# A nanobody against a PadR family regulator

A tryptophan on a helix is the landmark of this site on the target, a PadR family transcriptional regulator from Actinomycetes. The site also takes in an arginine-bearing loop and a proline-rich loop. All structures and binding effects described here are computed, not measured.

Target sequence: MTCMTAPVKSSPLGLTVLALLHHRPLHPYGIQQLLKEWGKEQVVNVGQRAGLYRTIERLQTGGLITVRHTERDQQYPERTVYEVTDEGRAVTRQWLEQMLAVPKAEFPVFPAALSNMLMLSPDEVAPILERRRKRLAAQRAELERQNAAAPAGLPRITLIENEYLLAVVGAEERWLQGVLDDLRDGSLTWSPEMLEAFQDAAEPGADASAAHESTETAE

Starting nanobody: EVQLVESGGGLVQPGRSLTLSCAASGFLVDGYLMGWYRQAPGKQRELVAAIIYGAKFYADSVKGRFTISRDNAKNSIYLQMNSLRPEDTALYYCARLHPGNPGGKVVWGQGTQVTVSS

The two are predicted to dock like this:
Amino acid sequence: MTCMTAPVKSSPLGLTVLALLHHRPLHPYGIQQLLKEWGKEQVVNVGQRAGLYRTIERLQTGGLITVRHTERDQQYPERTVYEVTDEGRAVTRQWLEQMLAVPKAEFPVFPAALSNMLMLSPDEVAPILERRRKRLAAQRAELERQNAAAPAGLPRITLIENEYLLAVVGAEERWLQGVLDDLRDGSLTWSPEMLEAFQDAAEPGADASAAHESTETAE
Amino acid sequence: EVQLVESGGGLVQPGRSLTLSCAASGFLVDGYLMGWYRQAPGKQRELVAAIIYGAKFYADSVKGRFTISRDNAKNSIYLQMNSLRPEDTALYYCARLHPGNPGGKVVWGQGTQVTVSS
């Protein structure tokens, strides 16, 4: 995929603004309303109003959108109407293809915490993960309620991102329930001796024979 | 206040045509998934047609006979119903729907009756 001539960095909010403007010119208030009404806040960090305006400014400075005119609308104060440029249309396709095809390295908090979970004892971890599981179950139930409340017959494509969100939350919930079951029956466990042995092997100056010595310690 | 007002229903003979209109206020139709639903007595409300931007969707039972359209200048959507059949008899509702937000609040009109009978 060839990079466009403007050096605007891709972003989920920028993509979404460009997509909305593909269909008609809009002022920033109209963009904000559509973001809310279309539920884009579930998949895009819309942030505060200032963040949306900064995104619009970057798109304009980069030549991806342009001022069409100042519109007078009885529903809104006088405001600038933007429209997508030919370059903006091309960049929208490029960003969409890239974002759909290439996983971006995202470093979420939970896997990072999991990689250090042995610093807490199994007894400490179990109730913590149970609280997380309950929150995930509640999140899944809300997504299911939203699906059940949707008017019948909507084409699947109009709901595809909700389908994805439900799949991801459900998978994490199932994995977490399995971990909790394994903590409960002891098939997933670690001891202060295991933690101490790991720390002894990793300390500067410790030798391999000292790594067999363990002490009972749990966080 | 967001409102939808349907009109154009009536009594027509089988095989005839009818055009339904839905005038929107409080929002611009061009920014939303808009649809026509219908409800026959004793049955559940069902989708007939929907439009978002240039994309149009139809229930199988009406494909080839009904056409949904949007007029942004009049802030309205329309349902052109051709080759009407007795089973098309129903109360027809205009709806503002929310793609990507299935739990979003649907805005319904009060409905317009279409009766297909000889």

Numbering is sequential along each chain and follows no antibody scheme. The binder's three recognition loops are CDR1, CDR2 and CDR3. Each mutant is made from the running best, initially the starting nanobody, and compared with it.

## The target's charges and proline-rich loop

Could changing binder aspartate 30 to glutamine and phenylalanine 57 to arginine give a tighter hold? No, the predicted hold is far looser. Originally, Asp30 forms a salt bridge with target Arg24, and Phe57 rests on target Pro155. The mutant cannot be placed reliably, so blaming the lost charge or ring is only an inference.

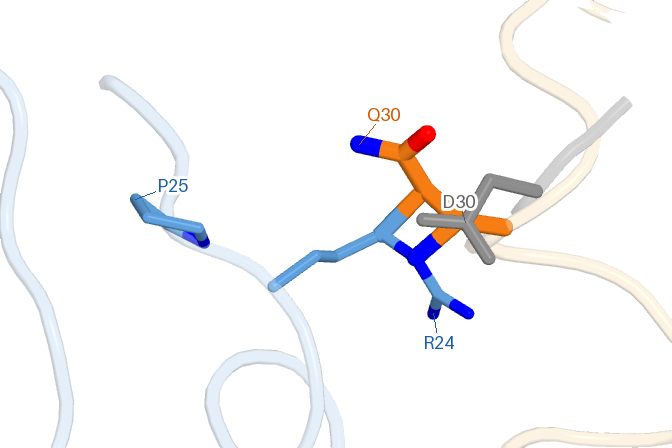
Aspartate 30 to glutamine beside target Arg24 and Pro25, with the old side chain gray, the new one orange and target residues blue. In every panel, a dashed line is a polar contact in that particular model; the text counts only contacts that most of the models share.

What effect does glycine 104 to lysine have? Predicted binding is essentially unaltered. This CDR3 position goes from having no steady partner to forming a salt bridge with target Glu37. Binder His98 and Pro99 lose contacts with target Glu37 and Trp38, respectively, which may offset the gain.

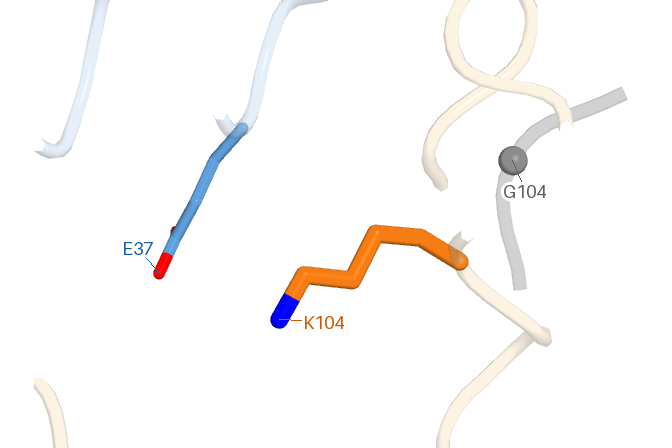
Glycine 104 to lysine, with target Glu37.

With valine 106 to tryptophan, does the binder become less sticky? No, it is predicted to be about equally sticky. The CDR3 valine touches target Pro151. Tryptophan also reaches target Ala150 and Leu154 and hydrogen-bonds to the Ala149 backbone. The contacts do not explain why this brings no benefit.

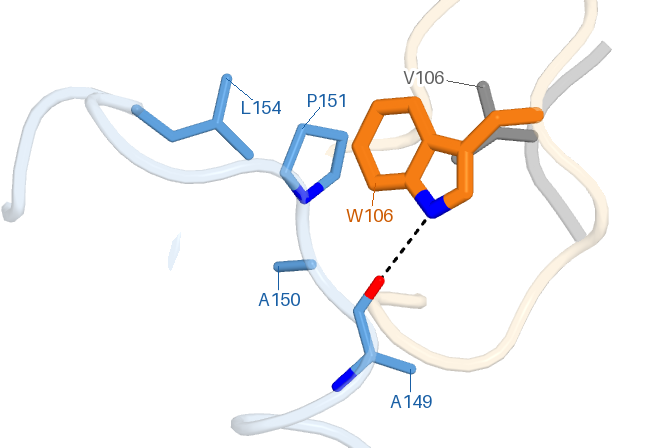
Valine 106 to tryptophan, with target Ala149, Ala150, Pro151 and Leu154.

## Binder loops around target Trp38

Is the effect of tyrosine 32 to arginine plus asparagine 101 to serine positive, negative or null? Negative, for predicted affinity. In CDR1, Tyr32 lies against target Leu34 and Glu37, while Asn101 in CDR3 only grazes the target. Losing the aromatic ring may matter, but the mutant's placement is uncertain and neither mutation is isolated.

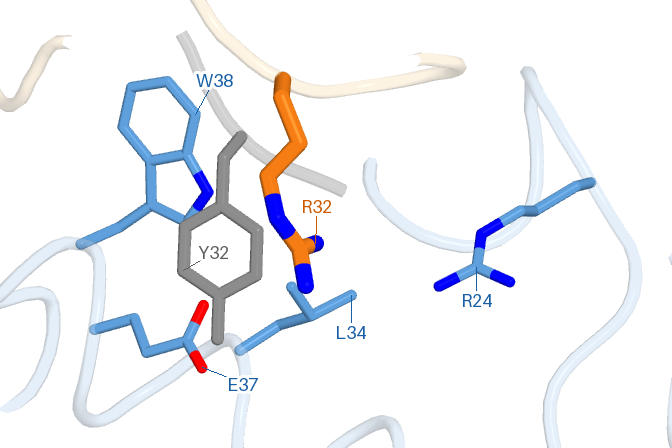
Tyrosine 32 to arginine, with target Arg24, Leu34, Glu37 and Trp38.

What follows from glycine 26 to leucine with asparagine 101 to histidine? Modelled binding stays much the same. Binder position 26 has no steady partner either way, and position 101 trades a light brush with target Glu37, Trp38 and Gly39 for one with Gln146.

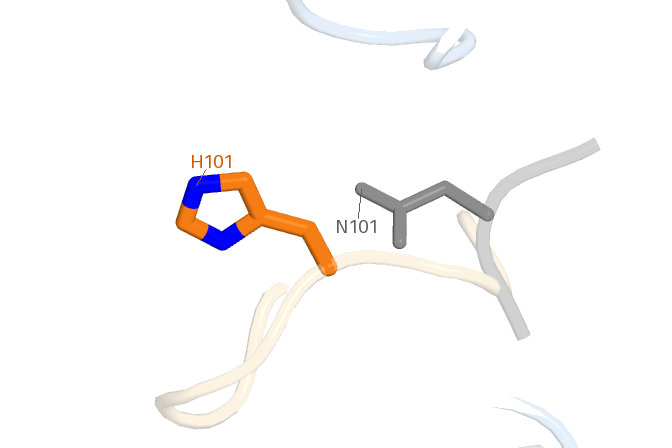
Asparagine 101 to histidine, with the old binder overlaid on the new pose and no target residue near enough to draw.

Could glycine 31 to tyrosine with proline 102 to arginine tighten the hold? No, the expected hold stays similar. Binder Tyr31 keeps its backbone hydrogen bond to target Trp38 and adds packing against Arg24, Leu26 and Leu34. Binder Arg102 pairs with target Glu161 but gives up proline's broad packing around target Ala150 and Leu159, and the pose shifts. Gains and losses may cancel.

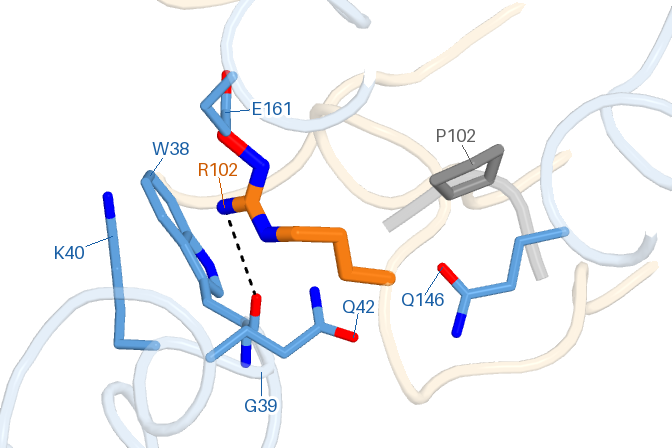
Proline 102 to arginine near target Trp38, Gln146 and Glu161, with the old binder overlaid on the new pose.

How do glycine 31 to lysine and glycine 100 to tyrosine affect binding? Unfavourably: predicted binding suffers. The glycines make backbone hydrogen bonds to target Trp38 and Gln42, respectively. Added bulk or charge might disturb these close approaches, but there is no dependable pose to confirm it.

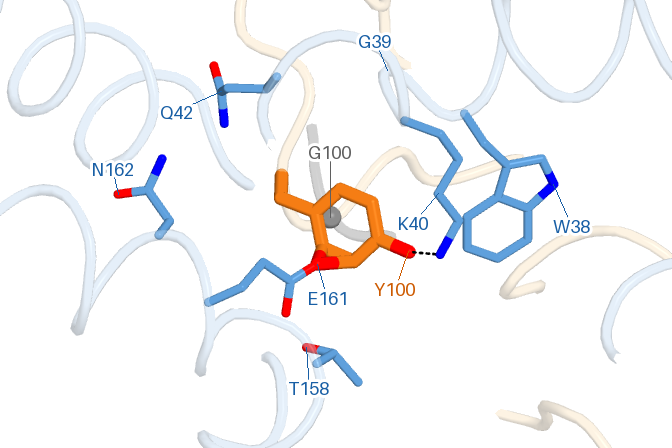
Glycine 100 to tyrosine, with target Trp38, Gln42, Thr158 and Glu161.

Do phenylalanine 27 to threonine and isoleucine 52 to leucine make the binder less sticky? No, computed stickiness is about equal. Binder position 27 makes no lasting contact, and in CDR2 leucine meets target Trp38 as the similarly sized isoleucine does. The starting nanobody is still the running best.

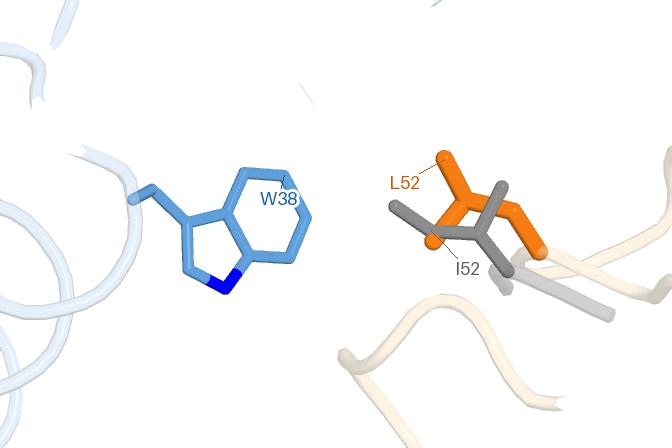
Isoleucine 52 to leucine, with target Trp38.

Which way do leucine 28 to phenylalanine and tyrosine 32 to tryptophan move affinity? Predicted affinity rises, and this mutant becomes the running best. In CDR1, Phe28 lies against target Arg24, which leucine only skims. Binder Trp32 keeps target Leu34 and Glu37 and adds Trp38, which binder Asn101 now also presses against. Broader aromatic surfaces plausibly fit better, though the credit cannot be divided.

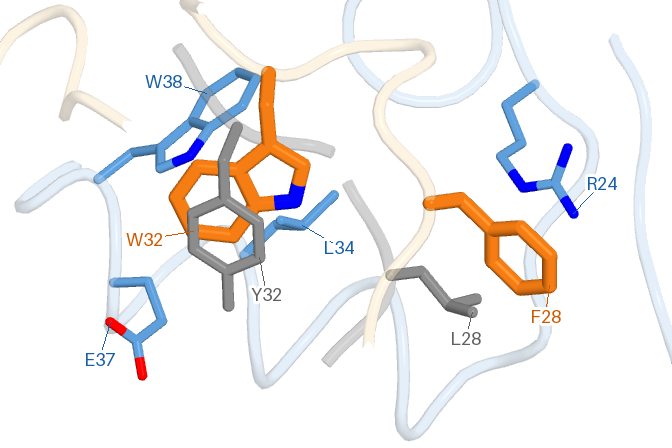
Tyrosine 32 to tryptophan and leucine 28 to phenylalanine, with target Arg24, Leu34, Glu37 and Trp38.

What is the consequence of histidine 98 to alanine? Predicted binding is enhanced, and the mutation joins the running best. The CDR3 histidine touches target Glu37 and hydrogen-bonds to its backbone, whereas alanine sits against target Trp38. Binder Pro102 also gains a backbone hydrogen bond with target Ala150. A smaller side chain may let the loop settle more comfortably.

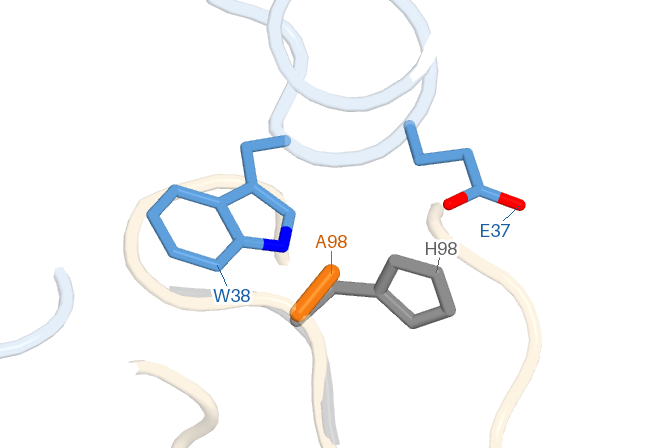
Histidine 98 to alanine, with target Glu37 and Trp38.

Could proline 99 to isoleucine strengthen the hold? No, the modelled hold is far looser. Isoleucine keeps proline's contact with target Trp38 and adds Thr158. However, binder Ala98 leaves target Trp38, and binder Asn101 loses its hydrogen bond to the target Glu37 backbone. Proline's rigid ring may keep these CDR3 neighbours in position.

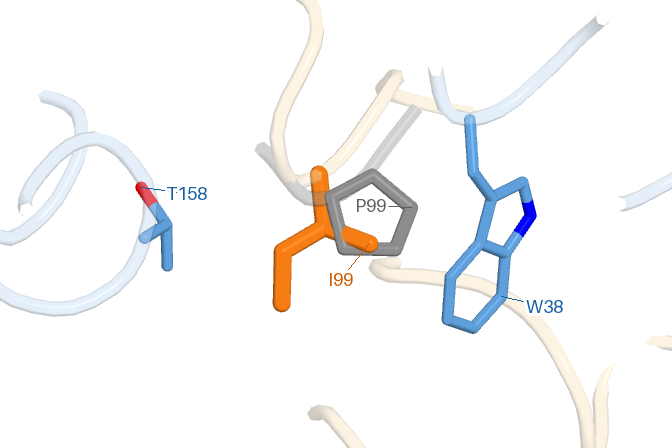
Proline 99 to isoleucine, with target Trp38 and Thr158.

## Across the site, from target Arg24 to Thr158

What do aspartate 30 to asparagine and phenylalanine 57 to lysine do to binding? Predicted binding suffers greatly. Binder Asn30 exchanges the salt bridge with target Arg24 for a hydrogen bond to the target His23 backbone. Binder Lys57 keeps target Pro155 but loses Ile157, which phenylalanine reaches in the running best. Either loss could be responsible.

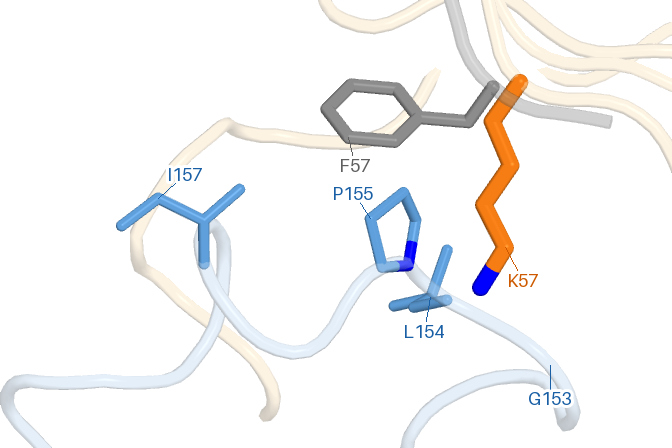
Phenylalanine 57 to lysine, with target Gly153, Leu154, Pro155 and Ile157.

With glycine 31 to proline and phenylalanine 57 to valine, is the binder less sticky? Yes, it is predicted to be far less sticky. Binder Pro31 meets target His23, Arg24, Leu34 and Trp38, where glycine makes little contact. Yet binder Asp30 loses its salt bridge, and Val57 falls short of target Ile157. These losses apparently outweigh the added packing.

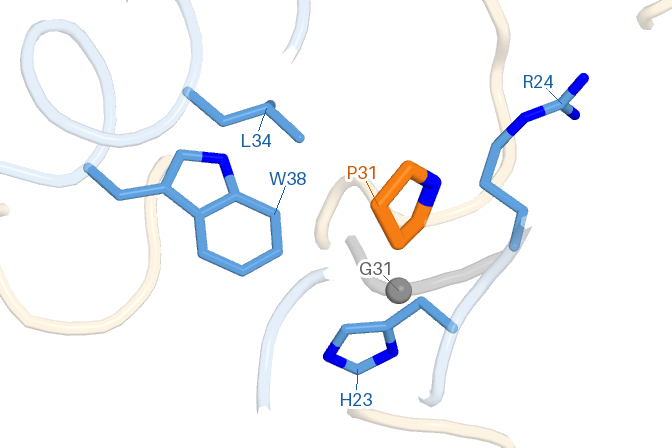
Glycine 31 to proline, with target His23, Arg24, Leu34 and Trp38.

Is proline 99 to leucine positive, negative or null for affinity? The predicted effect is strongly negative. Like isoleucine, leucine keeps target Trp38 and adds Thr158, while binder Ala98 loses its Trp38 contact. Binder Phe57 and Leu97 also part from target Ile157 and Leu154. Both replacements suggest that proline matters for loop shape.

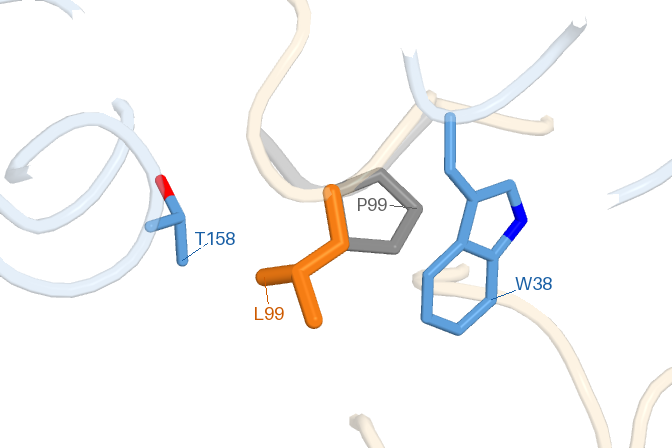
Proline 99 to leucine, with target Trp38 and Thr158.

What results from phenylalanine 28 to leucine with lysine 56 to threonine? Computed binding is reduced. Binder Leu28 still touches target Arg24, but the Asp30 salt bridge disappears, as does binder Ala98's contact with target Trp38. Binder position 56 has no steady partner either way, so the lost ring is the likelier cause, though this is unproven.

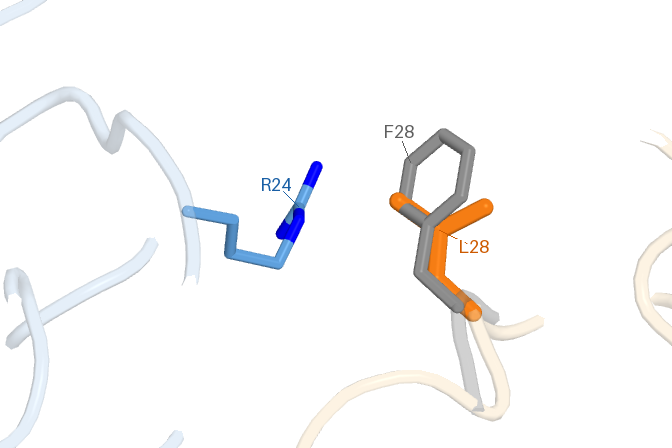
Phenylalanine 28 to leucine, with target Arg24.

Could glycine 31 to leucine with glycine 104 to lysine give a tighter hold? Yes, the predicted hold is tighter, and both mutations are kept. Where the glycines offer little contact, Leu31 meets target Arg24 and Leu26, and Lys104 lies along target Trp38 and Gly39. The lysine alone is neutral in the starting nanobody, which hints that leucine's nonpolar packing helps, but the changed background leaves the credit open.

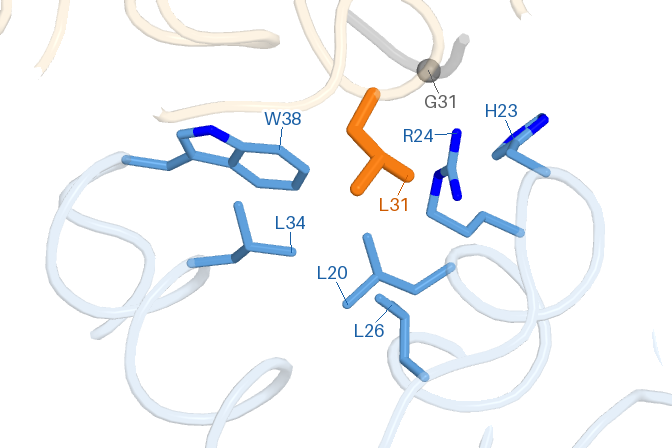
Glycine 31 to leucine, with target residues including Arg24, Leu26, Leu34 and Trp38.

## The whole interface

This last mutant is the overall best and is predicted to bind far better than the start. It carries leucine 28 to phenylalanine, glycine 31 to leucine, tyrosine 32 to tryptophan, histidine 98 to alanine and glycine 104 to lysine.

Final nanobody: EVQLVESGGGLVQPGRSLTLSCAASGFFVDLWLMGWYRQAPGKQRELVAAIIYGAKFYADSVKGRFTISRDNAKNSIYLQMNSLRPEDTALYYCARLAPGNPGKKVVWGQGTQVTVSS

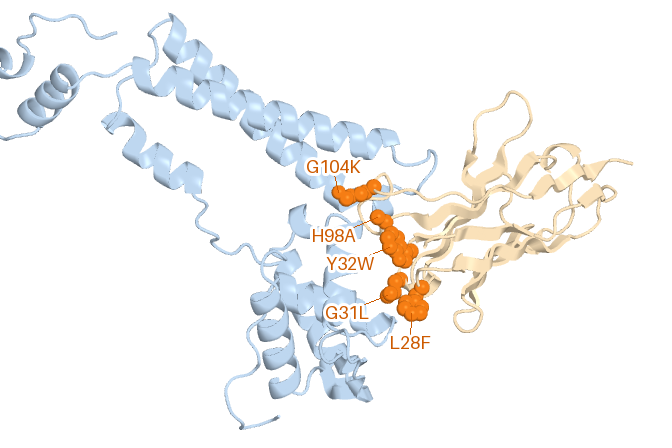
The final complex, with the target pale blue, the binder pale orange and side chains that differ from the start as orange spheres.

Around target Arg24, the predictions favour an aromatic ring at binder position 28, a negative charge at 30 and leucine at 31. Around target Trp38, they favour the binder's broad Trp32, small Ala98 and rigid Pro99, with the long Lys104 alongside. The target stretch from Ala150 to Leu159 is best met by largely nonpolar side chains: binder Phe57 covers target Pro155 and Ile157, binder Tyr37, Leu97 and Val106 surround target Pro151, and binder Pro102 reaches both ends of the stretch.

The predictions argue against replacing binder Pro99 with a bulky aliphatic residue. They also disfavour every mutant that loses the binder's Asp30 salt bridge or Phe57 ring, although neither loss is tested alone. Extra contacts are no guarantee of better predicted binding, especially when they come at the cost of existing ones.